The target is the MioC protein from Paraglaciecola.

Target sequence: MVDFEIIVGSVLGASEYVAEAIEEKLTEYKLTSQVHLSPDLTEISNAATWIICTSTHGAGDLPDNIHKFIKQVESTDLSGTTFILVGLGDSSYDTFCHGALKIEKILKNSGARLDTPALNIDVLNQPIPEHSAIQWLEIWLDSRG

Starting antibody Fv, numbered sequentially along each chain: VH: QVQLVQSGAEVKKPGSSVKVSCKASGYTITYDRIHWVRQAPGQGLEWIGYIVPKVGYAEYNQKFKDKATITADESTNTAYMELSSLRSEDTAVYYCARVLFAKAYWGQGTLVTVSS VL: DIQMTQSPSTLSASVGDRVTITCSASSSIYNLHWYQQKPGKAPKLLIYTASTLASGVPARFSGSGSGTEFTLTISSLQPDDFATYYCHQRVLYPWTFGQGTKVEVK

All structures and binding effects here are computed, and only experiments could confirm them.

The first variant is heavy L100V in CDR-H3, where the leucine packs against helical target residues E16 and Y17. With this swap, predicted binding goes up. Valine keeps both contacts and adds target E20, perhaps because a shorter side chain lets the loop sit closer to the helix. It becomes the current lead.

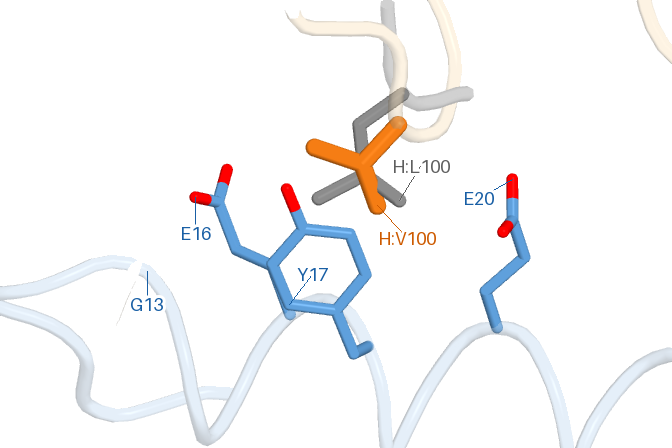
Heavy L100V beside target E16, Y17 and E20, with the old side chain gray, the new one orange and the target blue. The close-ups each come from a single predicted structure, whose polar contacts are dashed; only those that persist from model to model count as bonds in the text.

Heavy F101L and A102S continue along CDR-H3. F101 rests on target E16, A19, E20, V35 and L37, while A102 has no steady partner. The variant is likely on par with the current lead, which stays. Leucine keeps the backbone hydrogen bond to E20 and all the packing except A19, so the ring seems dispensable. S102 finds no partner, and heavy K103 loses its salt bridge to target E16.

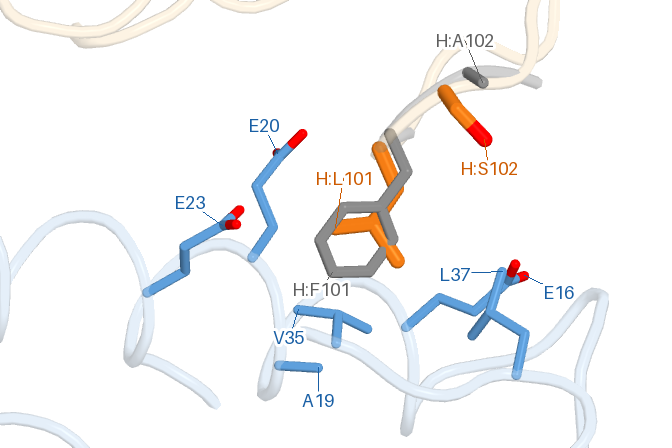
Heavy F101L and A102S near target E16, A19, E20, V35 and L37.

Heavy F101L and A102S return with light I29L, a CDR-L1 position without steady target contact. Relative to the current lead, computed binding is about unchanged. The heavy contacts shift as before and light L29 also stays off the target, which probably explains its small influence. The swaps are dropped.

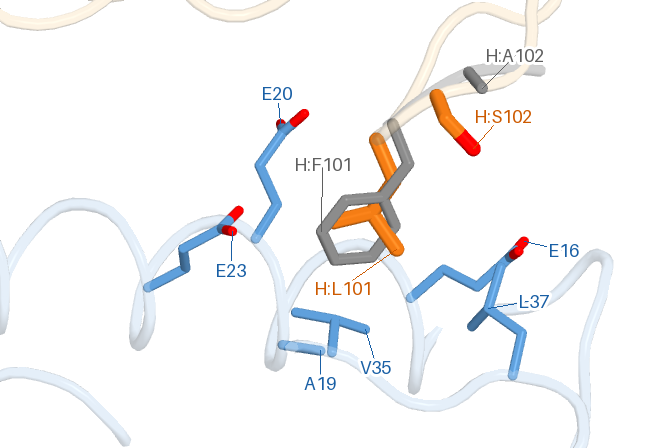
Heavy F101L and A102S with target E16, E20, V35 and L37.

In CDR-H1 come heavy Y31K and R33E. Y31 hydrogen-bonds to target D90 and packs on it and V123; R33 lies against target Y17 and forms a salt bridge with E130. Once both are introduced, the modelled interaction weakens sharply, and no reliable pose emerges. Glutamate may repel E130, though the lost tyrosine could also contribute.

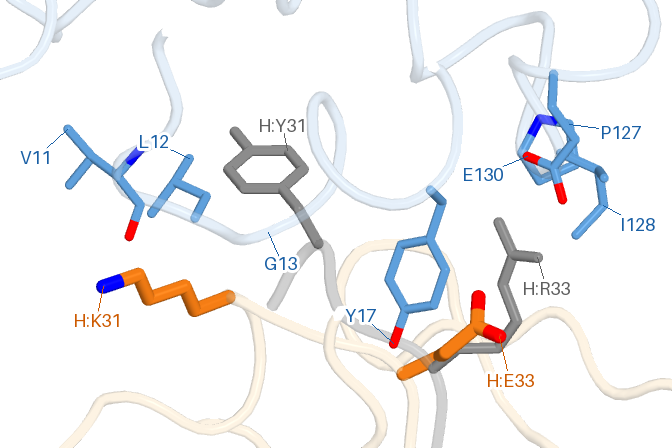
Heavy R33E and Y31K, laid onto the earlier pose, near target L12, Y17 and E130.

Heavy K103R alters the CDR-H3 lysine paired with target E16, and light N31S alters a CDR-L1 hydrogen bond to target E24. This variant is predicted to associate about as readily as the current lead and is not kept. Arginine preserves the salt bridge. Serine only packs on E24, but a new hydrogen bond from light Y48 to target E23 may compensate.

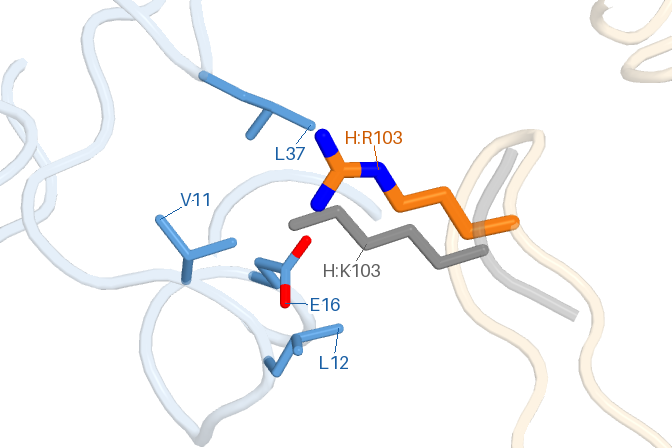
Heavy K103R near target E16 and L37.

Heavy R33D changes only the arginine contacting target Y17 and E130. Summed up briefly, the prediction is much worse, with no dependable pose. This isolates position 33: aspartate probably loses the packing on Y17 and sets a negative charge near E130.

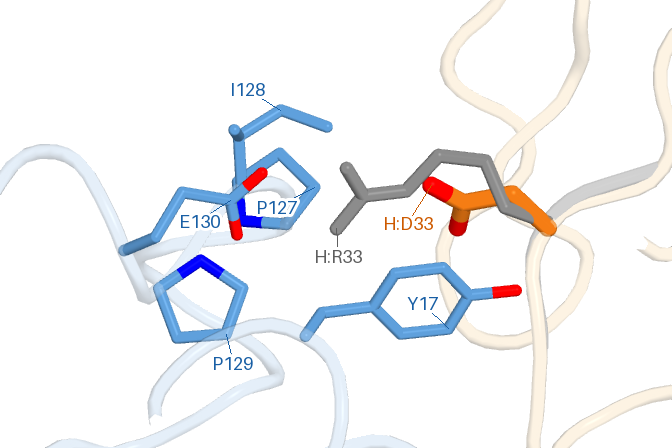
Heavy R33D, laid onto the earlier pose, near target Y17 and E130.

Heavy Y50P and Y57Q replace CDR-H2 tyrosines that touch target I128 and, for Y57, P127. Light Y30F changes a CDR-L1 ring lying on target E24, T27 and E28. If these swaps are made, expected binding goes down. Neither new heavy residue holds a contact, and F30 keeps only E28. Lost nonpolar packing is a plausible cause, but no single swap can be blamed.

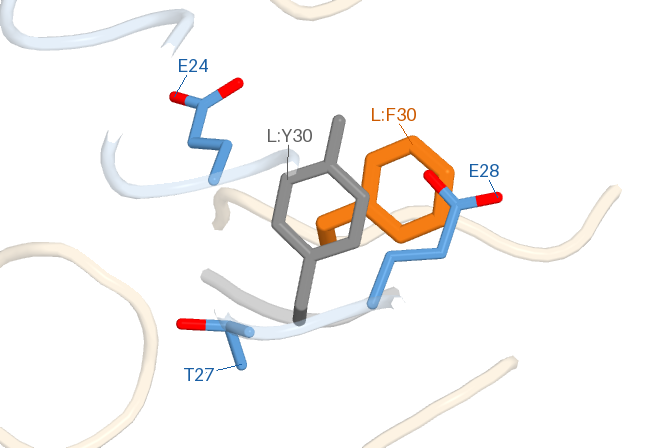
Light Y30F beside target E24, T27 and E28.

Heavy R33S and Y57H alter the partners of target Y17 and E130, and of P127 and I128, respectively. The variant is likely a far poorer binder than the current lead, and its placement is uncertain. Serine is uncharged, so losing arginine may hurt even without repulsion, although H57 confounds that reading.

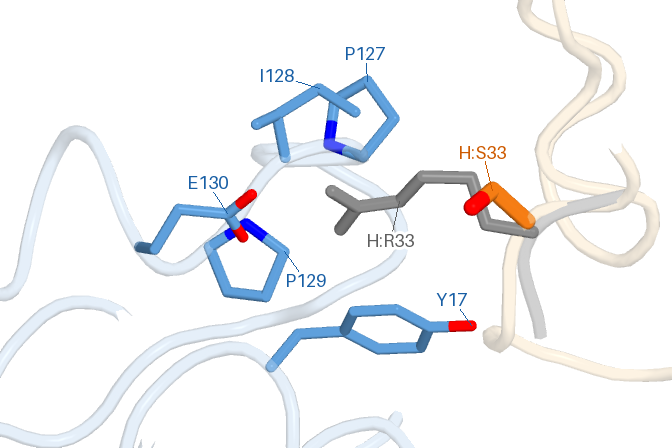
Heavy R33S, laid onto the earlier pose, near target Y17, I128 and E130.

Heavy V52I enlarges a CDR-H2 valine that only grazes target P127 and I128, and heavy F101L revisits the ring spanning target E16, A19, E20, V35 and L37. Relative to the current lead, computed binding improves. I52 packs on P127 and L101 behaves as before, while heavy Y50 loses its packing on I128 and heavy K103 its bridge to E16. Since F101L appeared in neutral variants, isoleucine's extra reach is the likelier cause, though it is not tested alone. Both swaps carry forward.

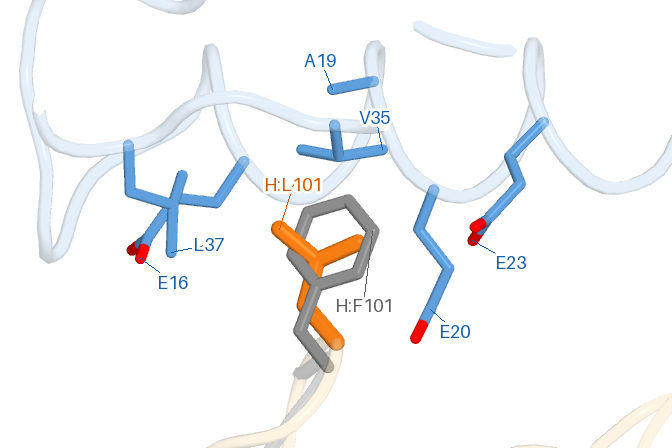
Heavy F101L among target E16, A19, E20, V35 and L37.

Next are heavy Y57S, light Y48W and light R90N. Y57 covers target P127 and I128, framework Y48 hydrogen-bonds to target E23, and R90 in CDR-L3 forms a salt bridge with target E20. Once they are introduced, the predicted interaction weakens greatly, leaving no trustworthy pose. Losing a ring, a hydroxyl and a positive charge could each contribute.

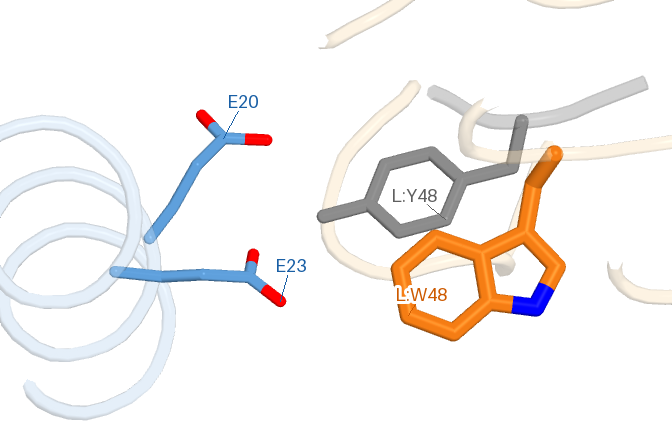
Light Y48W near target E20 and E23.

Heavy D32E, heavy K54S and light Y30R follow. D32 hydrogen-bonds to target Y17; K54 in CDR-H2 pairs with target D90 and packs on L124; Y30 touches target T27 and E28. The variant is expected to associate far less readily than the current lead. E32 keeps its bond and adds one to the target G13 backbone, and R30 packs on E24 and T27, hydrogen-bonding to the latter. However, S54 loses its contacts and heavy V55 leaves L124, which may outweigh those gains.

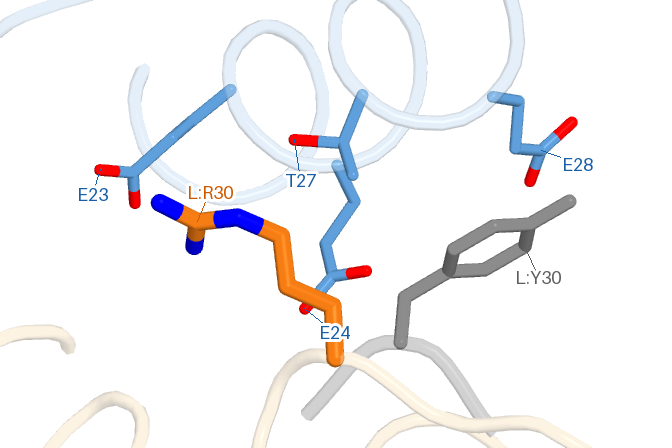
Light Y30R beside target E24, T27 and E28.

Heavy R33V and L101H change the arginine at target Y17 and E130 and the leucine on target E16, E20, V35 and L37. In short, the computed result is far worse, without a credible pose. Valine cannot form the salt bridge, and polar histidine may suit V35 and L37 poorly.

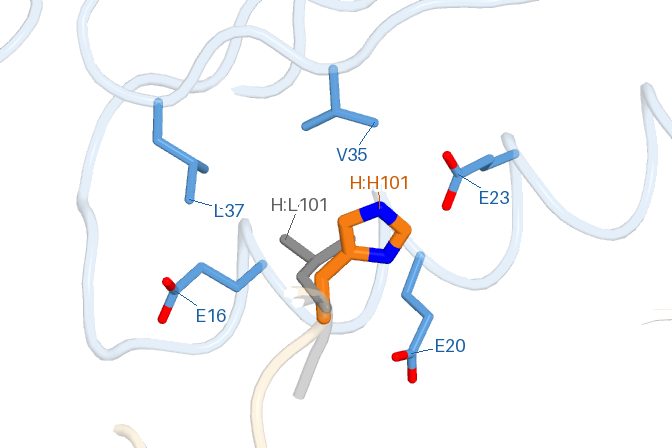
Heavy L101H, laid onto the earlier pose, near target E20, V35 and L37.

Heavy R33K comes with light N31F and Y48H. R33 contacts target Y17 and E130, while N31 and Y48 hydrogen-bond to target E24 and E23. With these swaps, modelled binding drops steeply and no pose is convincing. Lysine keeps the charge, so arginine's length and flat tip may matter, but the light swaps could equally be responsible.

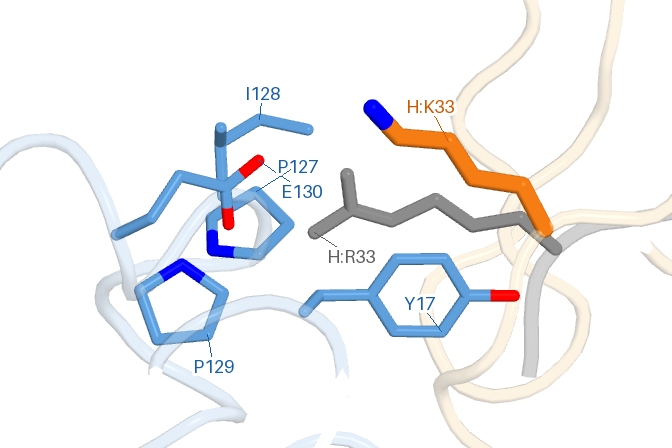
Heavy R33K, laid onto the earlier pose, near target Y17 and E130.

Heavy Y50E, heavy L101M and light Y48I replace a ring brushing target I128, the leucine on target E16, E20, V35 and L37, and the hydrogen-bond partner of target E23. This is likely a much poorer binder than the current lead, with no reliable placement. Methionine is a mild change, so suspicion falls more on adding an acid near an acidic surface or removing the Y48 hydroxyl.

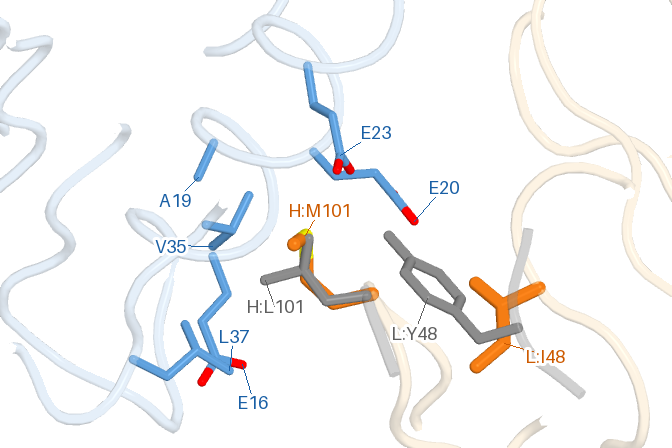
Heavy L101M and light Y48I near target E20, E23, V35 and L37.

Heavy K103R is paired with light V91G and L92T. K103 now only skims target E16 and L37, and the two CDR-L3 residues have no steady contact. Relative to the current lead, predicted binding improves. R103 packs on L37, G91 just reaches target E24, and T92 stays clear. These modest changes do not fully explain the gain, and K103R earlier belonged to a neutral variant. All three carry forward.

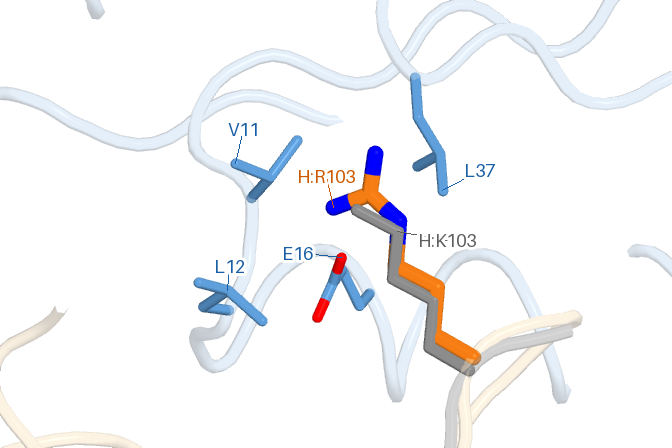
Heavy K103R beside target E16 and L37.

Heavy Y31D and light Y30F change the tyrosines on target D90 and V123, and on target E24 and E28. Once they are introduced, the computed interaction weakens markedly. D31 moves to target L12 and G13, and F30 touches only T27. Heavy H35 gains a hydrogen bond to target Y17, but heavy D32 and R33 lose theirs, and D32 approaches the like charge of target E16. This suggests an unfavorable shift of CDR-H1, though the light swap may contribute.

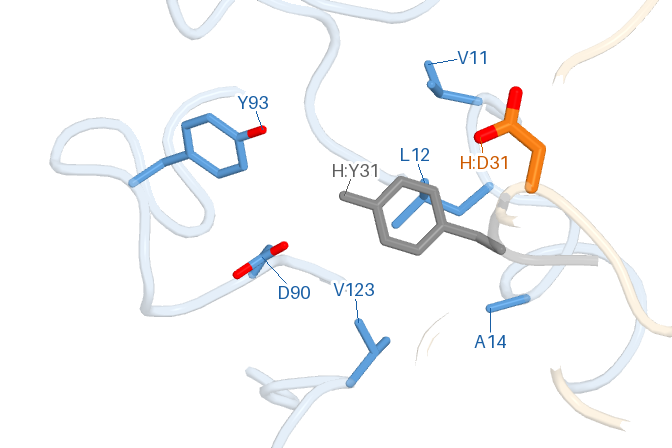
Heavy Y31D near target L12, D90 and V123.

Heavy K54F and V100L alter the lysine at target D90 and L124 and the valine on target E16, Y17 and E20. The variant is predicted to associate much less readily than the current lead. F54 packs on target V123 and L124 but cannot pair with D90. L100 misses E20, as it did at the start, and heavy R98 loses its bridge to E16. The added packing apparently cannot replace these interactions.

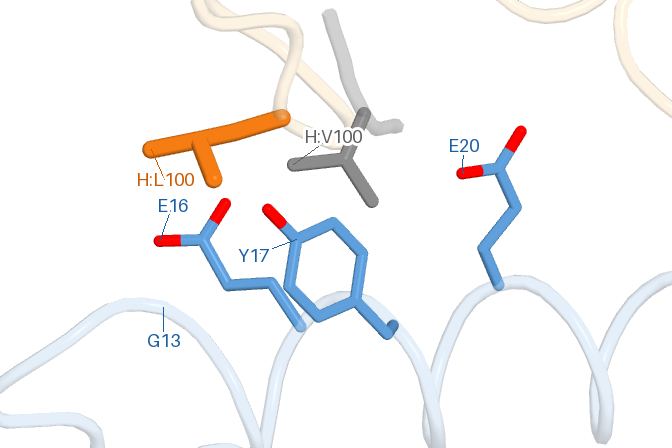
Heavy V100L beside target E16, Y17 and E20.

The best design overall carries heavy V52I, L100V, F101L and K103R with light V91G and L92T. It is predicted to bind far better than the start, with a confidently modelled interface.

Final sequence: VH: QVQLVQSGAEVKKPGSSVKVSCKASGYTITYDRIHWVRQAPGQGLEWIGYIIPKVGYAEYNQKFKDKATITADESTNTAYMELSSLRSEDTAVYYCARVVLARAYWGQGTLVTVSS VL: DIQMTQSPSTLSASVGDRVTITCSASSSIYNLHWYQQKPGKAPKLLIYTASTLASGVPARFSGSGSGTEFTLTISSLQPDDFATYYCHQRGTYPWTFGQGTKVEVK

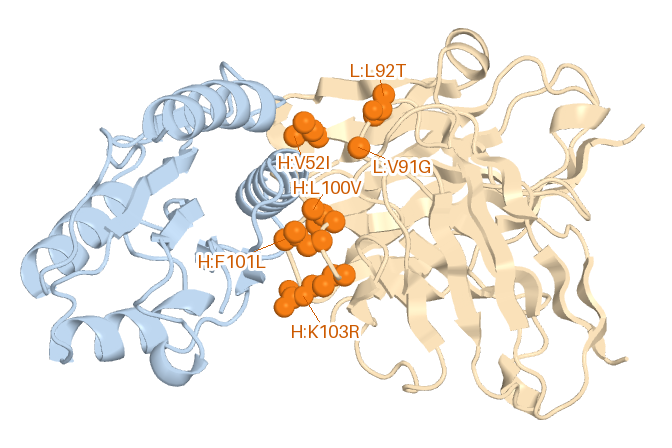
The final complex, target pale blue and binder pale orange, with side chains that differ from the start as orange spheres.

Against this target, the predictions favor positive side chains facing its acids: heavy R33 at E130, heavy K54 at D90, heavy R98 at E16 and light R90 at E20. R33 has the strongest evidence, since every variant replacing it fares far worse. They also favor compact valine at heavy 100 against the target helix, leucine or phenylalanine at heavy 101 over target V35 and L37, and probably isoleucine at heavy 52 against target P127. Tyrosines at heavy 31 and 57 and light 30 and 48 supply packing or hydrogen bonds and appear worth keeping, although that evidence comes from combined swaps. The changes to avoid are new acids near the target's acidic residues, uncharged replacements for those salt-bridge partners, and small or polar residues in place of the rings covering target P127 and I128.